Replacements in a nanobody against a bacterial thioesterase domain-containing protein

The target was a thioesterase domain-containing protein from bacteria, with this sequence: MLSTEQMNAHTRNTLVGHLGIDFTVSEDGYVEATMPVDERTIQSYGYLHGGATIALAETVAGVGTFSIALPDKSCVGMQISASHISSARTGETVVAKGQIIHRGKSTHVWDVNVYAVDDNRLISTIRVTNAIVKNRNPSIFAE

The starting nanobody, numbered sequentially along its chain, was: EVQLVESGGGLVQAGGSLRLSCVASGIDLEVAAMAWYRQPPGNERDWVATILFDDLWYADSVKGRFTVSRDNAKNTLYLQMNSLEPEDTATYYCWDQNRNIWGQGTLVTVSS

Here is the predicted structure of the unmutated complex.
């Protein structure tokens, strides 16, 4: 597994850094990251945008699978299913806690639960499926 | 826009050494997952080595003979190949794993 410092550096100049996502735990098959509820992540009424919560969960599962797939395989997202349970307001911080539940040769499935940091309120529960693919160019030997 | 340009390929005798370069533009190699692959004549591309930060991985067939390094100031990835064998003959590609972008390749021919 990549360290949290490596995960943060790897993702800094992407959507992940733009949303203020910060990886805080990295263990084999388990990843945590935080995200602020602020002008970057709110919807028009000042509550955490459900789409931003989904982006956080996909990030946790995606980077987790990426770290496991090193050095010779790629990770692509296949499916996300989200249930948004409660809201978070501007000024709060949320934490995504991702646990791999299926570690197959061609697919990983992650459970990612998102909580409010201050009171441990369940914000969302999210299932992420990632495909693991061999790194190949189109064959130059095809007929 | 991202581009990867390999160079340094050529003809070399068995037991010889060669250094390949991959110059990147549009990406920051310091934080990118970068790899070398090779395609022997008539075969699929094979993984050779990967670098991410200070972590290095090598295929068993090249361990101890090949070394990957990076020059962040020049945004250039290197593959130092020592003790070359005829089986190392291939087109060598650098690859940005995150963006799935390949260079055009540089041919290495190892004569016996």
């Amino acid at each position: 597994m990549l360290s949290t410092e490596q995960m943060n550096a790897h993702t800094r100049n992407t959507l992940v850094g733009h949303l203020g996502i910060d990886f805080t735990v990295s263990e084999d098959g388990y990843v945590e990251a935080t995200m602020p509820v602020d002008e970057r992540t709110i919807q028009s009424y000042g509550y955490l945008h459900g789409g931003a919560t989904i982006a956080l969960a996909e990030t946790v599962a995606g980077v987790g699978t990426f770290s496991i797939a090193l050095p010779d395989k790629s990770c692509v997202g296949m499916q996300i299913s989200a249930s948004h349970i409660s809201s978070a307001r501007t000024g709060e911080t949320v934490v995504a806690k991702g646990q791999i539940i299926h570690r197959g040769k061609s697919t990983h499935v992650w459970d990612v639960n998102v909580y409010a940091v201050d009171d441990n309120r369940l914000i969302s529960t999210i299932r992420v499926t990632n495909a693991i693919v061999k790194n190949r160019n189109p064959s130059i030997f095809a007929e | 826009e991202v581009q990867l340009v390999e160079s340094g390929g050529g003809l070399v005798q068995a037991g010889g050494s060669l250094r390949l370069s991959c110059v990147a533009s549009g990406i920051d190699l310091e934080v990118a997952a970068m790899a070398w692959y090779r395609q022997p004549p008539g075969n699929e591309r094979d993984w050779v080595a990967t670098i991410l930060f200070d972590d290095l991985w090598y295929a068993d067939s090249v361990k101890g003979r090949f070394t990957v390094s990076r020059d962040n100031a020049k945004n250039t990835l290197y593959l130092q190949m020592n003790s070359l064998e005829p089986e190392d003959t291939a087109t060598y590609y650098c690859w940005d794993q995150n963006r799935n972008i390949w260079g055009q390749g540089t041919l290495v021919t190892v004569s016996s």

Every structure and every effect on binding described here was predicted by computation rather than measured.

The first trial made the replacement F53S in the binder's CDR2 and gave a large predicted loss against the starting design, which served as the reference. F53 had rested its ring against Q6 and A9, on a helix near the target's N terminus. The serine variant could not be placed on the target with confidence, so its contacts were unknown. Serine is small and polar, and it probably could not cover the helical surface that the phenyl ring had covered.

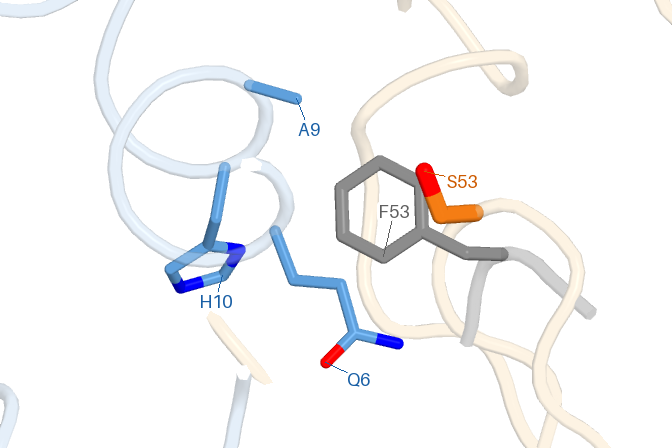
F53S near target residues Q6, A9 and H10, with the old side chain in gray, the new one in orange and the target's residues in blue. Dashes in these pictures mark polar contacts in a single prediction; the description keeps to bonds found in a majority of the models.

D55H, also in CDR2, left predicted binding essentially unchanged. D55 had only grazed the target's Q6, whereas the histidine formed a hydrogen bond to it. A hydrogen bond at the rim of an interface often earns little, because both partners give up bonds to water to make it, and that may have been the case here. The reference stayed as it was.

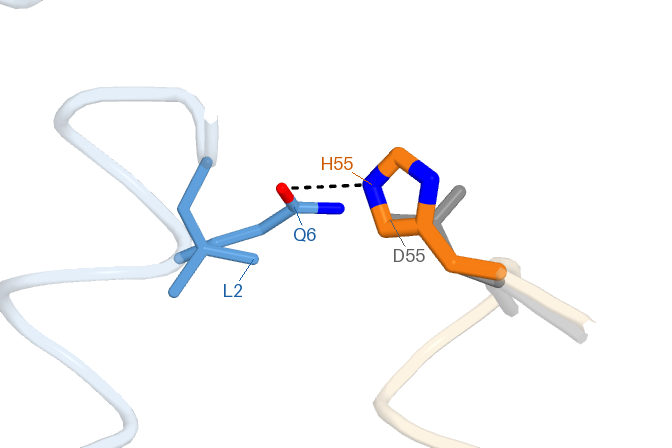
D55H with target residues L2 and Q6.

In CDR3, N98R produced a predicted loss. N98 had been hydrogen bonded to the target's H10, on the same helix as Q6 and A9, and the arginine variant had no reliable binding geometry. Arginine is much longer than asparagine and carries a positive charge, so it may have been unable to offer a suitable partner to the histidine at such close range.

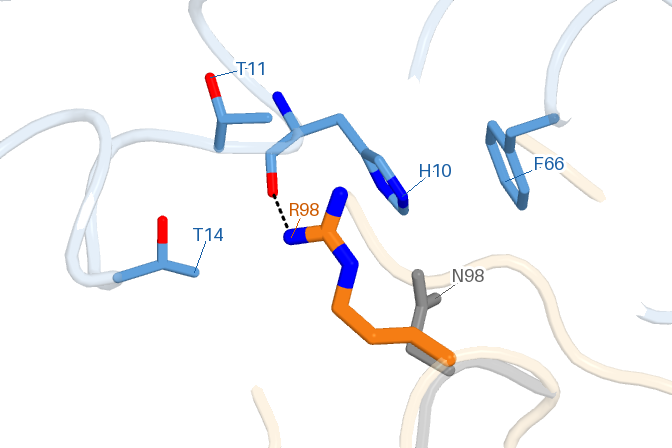
N98R with target residues H10, T11, T14 and F66.

The next trial combined T50S in CDR2 with N98L, and the result was a large predicted loss. The binder's T50 had done two jobs at the target's P71, hydrogen bonding to its backbone and lying against the residue itself. Serine keeps the hydroxyl but lacks the methyl group, while leucine at 98 has no polar group with which to bond to H10. The modelled complex was too uncertain to show what either did, and the loss could not be divided between them.

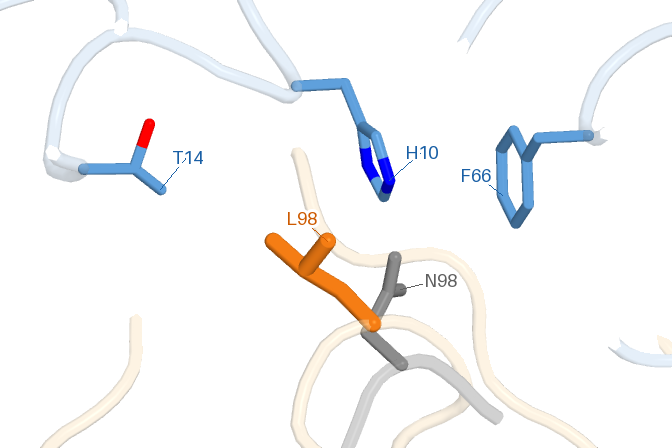
N98L, one of the two replacements in this trial, with target residues H10, T14 and F66.

Pairing L52W in CDR2 with N98H led to a predicted loss. L52 had sat in a hydrophobic patch formed by the target's L2, F66 and L70, and N98 had supplied the hydrogen bond to H10. Both replacements put a bulkier ring where a modest side chain had been, so crowding was plausible at either site. With no trustworthy placement of the variant, and neither replacement tested alone, that remained a guess.

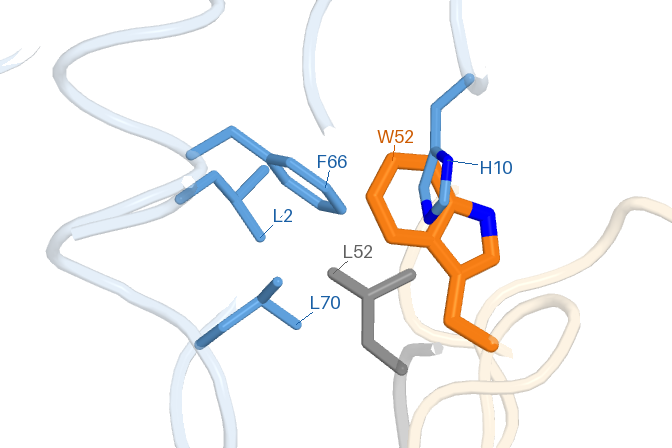
L52W, one of the two replacements in this trial, with target residues L2, H10, F66 and L70.

A large predicted loss followed from A33N in CDR1. The methyl group of A33 had been in contact with the ring of F66, on another target helix. The variant did not settle into a dependable complex. An alanine directly against an aromatic ring often marks a tight spot, and asparagine would have brought both extra volume and an amide needing hydrogen bond partners to a place that probably offered neither room nor partners.

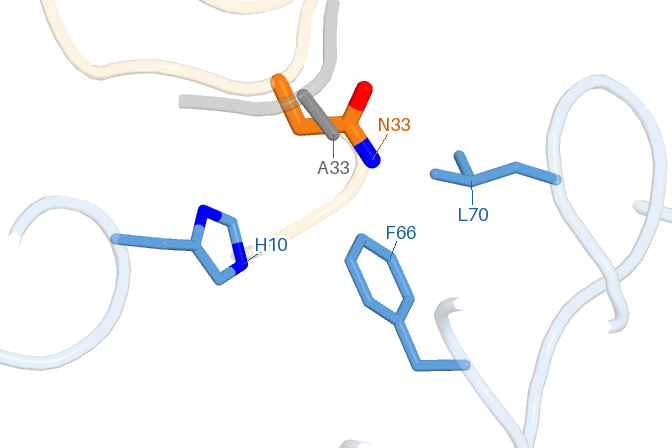
A33N with target residues H10, F66 and L70.

W57F, in CDR2, came out as a large predicted loss. The indole of W57 had lain across L70 and P71 in a target loop, and the phenylalanine variant could not be positioned with any certainty. Tryptophan presents a broad, flat face that suits a proline ring and can reach a neighboring leucine as well. Being aromatic was apparently not enough here, and the size of the ring system, or perhaps its NH group, seemed to matter.

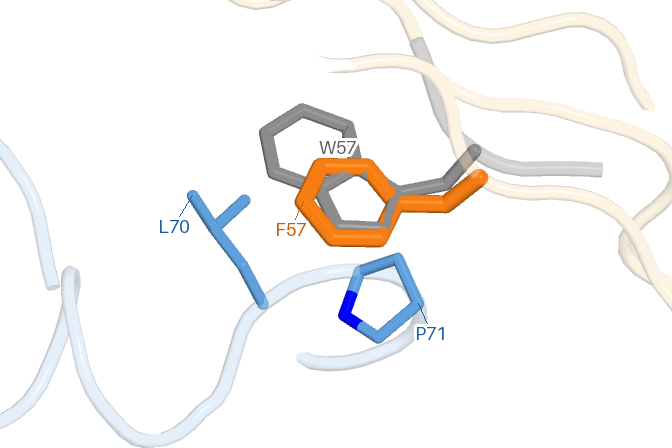
W57F with target residues L70 and P71.

D55K together with N98L registered a predicted loss. The first reversed the charge of a binder residue that had only brushed the target's Q6, and the second again removed the amide that bonded to H10. No credible arrangement of the complex emerged. Since position 55 had already tolerated histidine, and both variants carrying N98L had fared poorly, suspicion fell on the leucine, although the lysine could not be cleared.

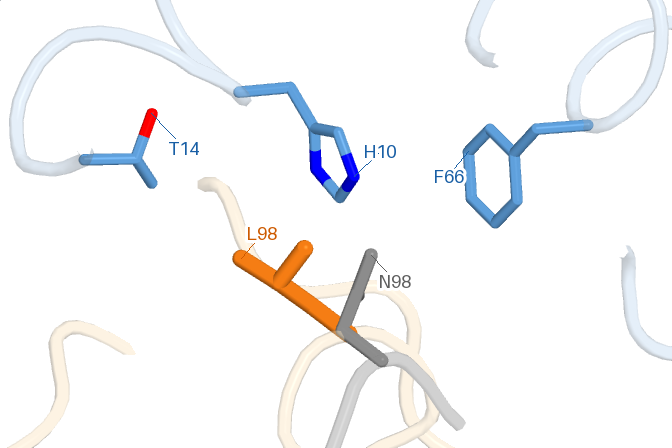
N98L, one of the two replacements in this trial, with target residues H10, T14 and F66.

With L52F, there was no appreciable predicted change. Like the leucine, the phenylalanine touched the target's L2 and L70, but it met H10 where the leucine had met F66. The patch therefore seemed able to accept a somewhat larger hydrophobic group, with one contact traded for another and no net benefit. The starting design was still the reference.

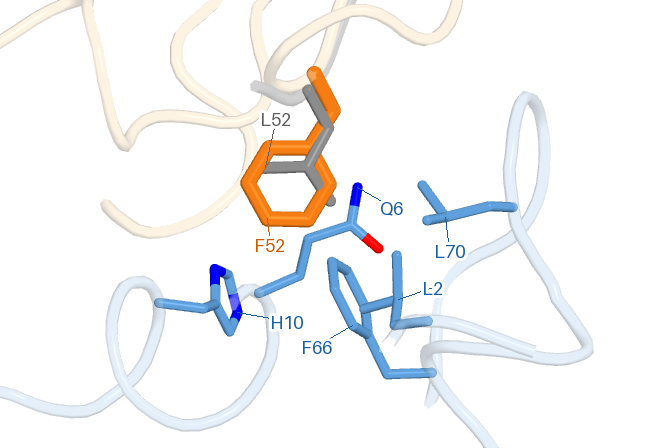
L52F with target residues L2, Q6, H10, F66 and L70.

The CDR3 replacement N100H brought a predicted gain. N100 had made no consistent contact with the target, while the histidine leaned against S74, on a target strand. A larger side chain at this position plausibly extended the edge of the interface without disturbing its center. N100H was carried forward, and this variant became the reference.

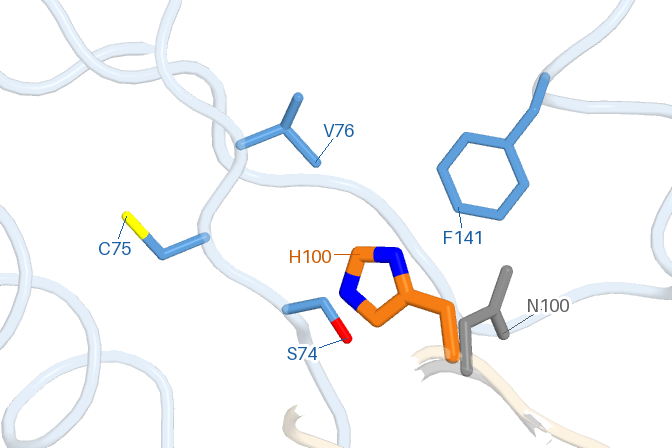
N100H with target residues S74, C75, V76 and F141.

Against that new reference, T50D was a large predicted loss. The threonine's hydrogen bond to the backbone of the target's P71 and its close contact with that residue were both at stake, and the variant gave no convincing complex. The only backbone partner a proline offers is its carbonyl oxygen, which needs a donor such as a hydroxyl. A charged aspartate cannot donate, and it would also have been near the target's acidic D72. Either feature could have contributed.

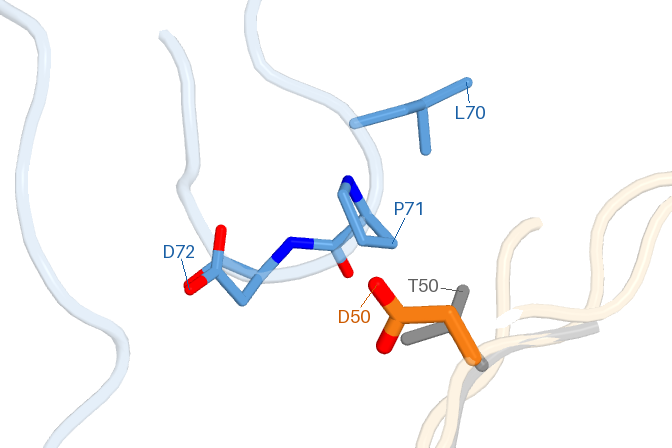
T50D laid onto the earlier design's pose, with target residues L70, P71 and D72.

Shortening the binder's L52 through L52V caused a predicted loss. Valine kept the contact with the target's L70 but no longer reached L2 or F66, and the binder's W57 also lost its contact with L70. Valine is hydrophobic too, so the likely shortcoming was reach. The change at W57 suggested that these two CDR2 side chains depended on each other for their fit against the target.

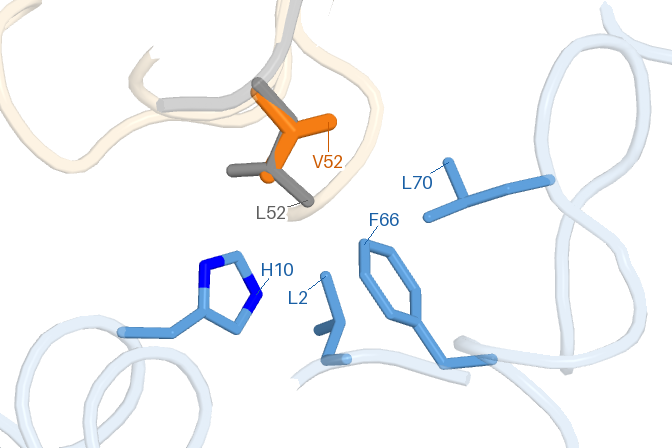
L52V with target residues L2, H10, F66 and L70.

F53W and D55L, made together, resulted in a large predicted loss. The tryptophan touched Q6, A9 and H10 of the target, just as F53 did in this reference, and L55 only skimmed L2 and Q6. The visible damage lay in CDR1, where the binder's V31 lost both its contact with A9 and its backbone hydrogen bond to H10. The larger ring may have pushed the helix away from that loop, although the trial did not separate the two replacements.

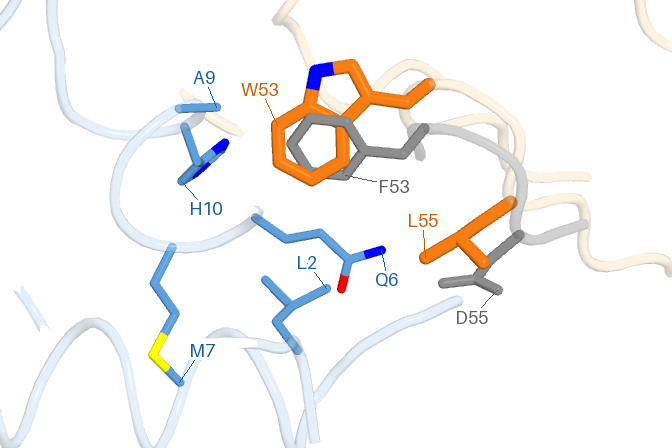
F53W and D55L with target residues L2, Q6, M7, A9 and H10.

For F53M with W57Y, the outcome was a predicted loss. Methionine held on to the target's Q6 and A9 but not H10, and tyrosine held on to P71 but not L70. The binder's framework residue R45 gained a hydrogen bond to the target's N137, which did not make up the difference. Each new side chain covered less of the target than the old one, so both may have contributed. Why this pair suffered less than W57F alone had was not clear from the contacts.

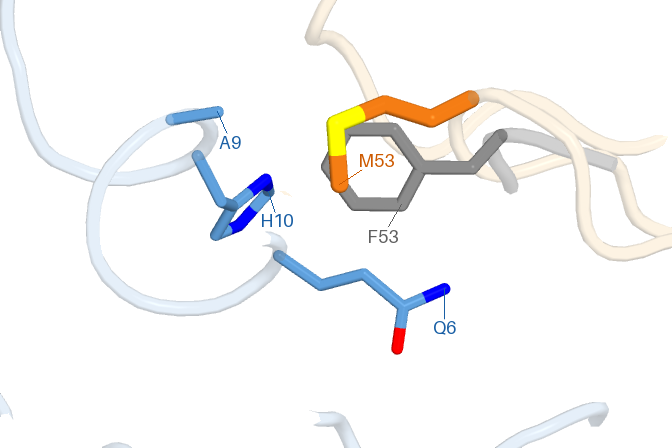
F53M, one of the two replacements in this trial, with target residues Q6, A9 and H10.

F53H alone amounted to a large predicted loss. The phenylalanine had covered Q6, A9 and H10, whereas the histidine variant's position on the target was left unresolved. Histidine retains a flat ring, but a smaller and much more polar one. Taken with the serine, tryptophan and methionine variants, this suggested that the helix favored a nonpolar group of about the size and shape of phenylalanine.

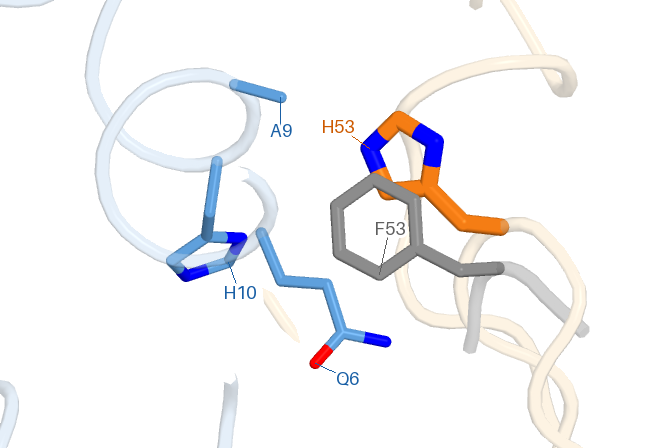
F53H with target residues Q6, A9 and H10.

Back in CDR3, H100I made no real difference to predicted binding. The isoleucine gave up the histidine's contact with the target's S74 and came only lightly against F141, near the C terminus. That so different a side chain did about as well argued against a specific need for the imidazole or the S74 contact, and the contacts did not fully explain the tie. H100 stayed in the reference.

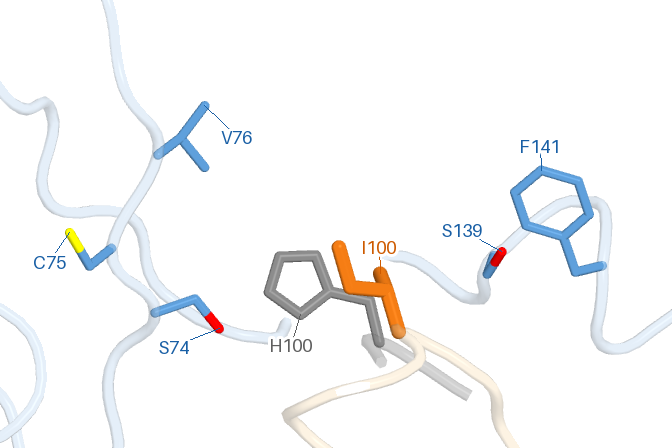
H100I with target residues S74, C75, V76, S139 and F141.

The combination of D55L and N98S yielded a predicted gain. L55 again made only glancing contact with the target's L2 and Q6. S98 preserved the hydrogen bond to H10 while giving up a contact with F66 that N98 had made in this reference. A small polar side chain may have satisfied H10 with less crowding, which would fit the losses in variants carrying arginine, leucine or histidine there. Neither replacement was tested alone, so neither could take the credit, but the result made F53W the likelier cause of the earlier loss with D55L. Both replacements entered the reference.

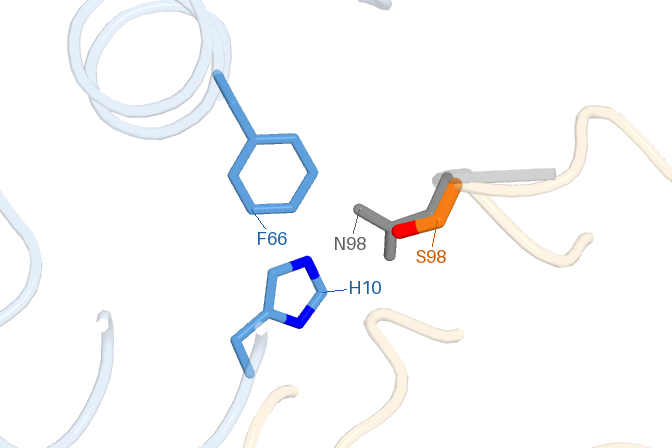
N98S, one of the two replacements in this trial, with target residues H10 and F66.

L52M gave a predicted gain over that design. In the reference, L52 was by then contacting only the target's L2, whereas methionine reached L2, H10 and F66. The binder's V31 also gained a side-chain contact with H10. Methionine is long, unbranched and flexible, and it could probably follow the shape of this patch better than the short valine or the rigid phenylalanine had. The replacement was kept.

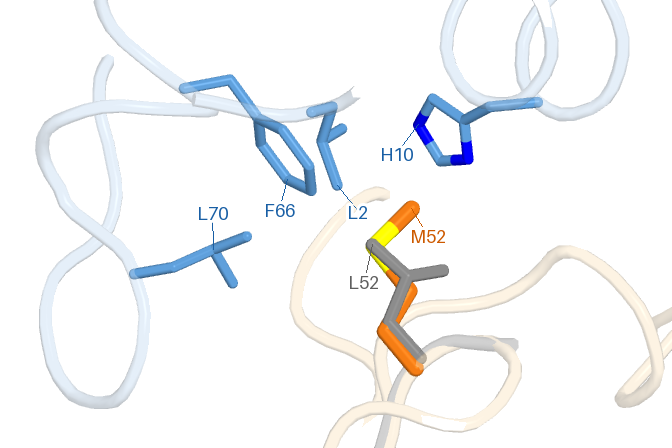
L52M with target residues L2, H10, F66 and L70.

That variant was the best of the run. It carried L52M, D55L, N98S and N100H, showed a large predicted gain over the start, and had a confidently modelled interface. Its sequence was: EVQLVESGGGLVQAGGSLRLSCVASGIDLEVAAMAWYRQPPGNERDWVATIMFDLLWYADSVKGRFTVSRDNAKNTLYLQMNSLEPEDTATYYCWDQSRHIWGQGTLVTVSS

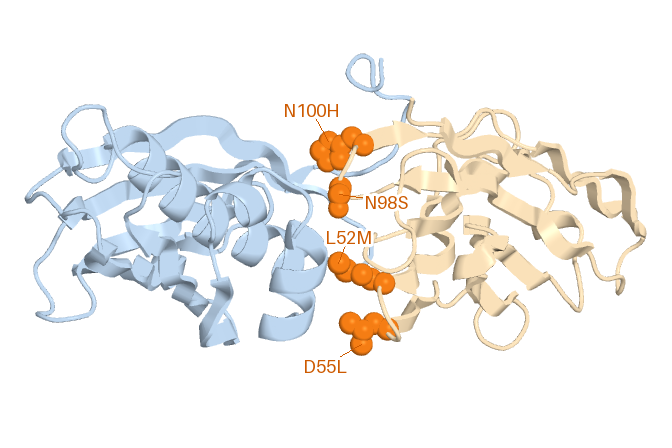
The whole final complex, with the target in pale blue, the binder in pale orange and the side chains that differ from the start as orange spheres.

Overall, the predictions favored a binder with closely fitted nonpolar side chains over the target's N-terminal helix, F66 and the loop around P71. They preferred phenylalanine at binder position 53 against Q6 and A9, flexible methionine at 52 among L2, H10 and F66, a small alanine at 33 against F66, and tryptophan at 57 across L70 and P71. The accompanying hydrogen bonds came from T50 to the backbone of P71, and from the V31 backbone and a small polar residue at 98 to H10. Positions 55 and 100 were more permissive, with histidine or isoleucine at 100 looking preferable to asparagine.

Other binder residues also carried the modelled interface, though they were never varied. W47 lay against the target's P71 and D72, Q97 met F66 and the backbone of K73, Y37, W95 and W102 gathered around N135, and E44 formed a salt bridge with R136. The predictions argued against polar replacements at 33 or 53, a shorter side chain at 52, a smaller ring at 57, a negative charge at 50 and arginine at 98. Less certainly, because they were only tried in pairs, they also disfavored tryptophan at 52 or 53, serine at 50, and leucine or histidine at 98.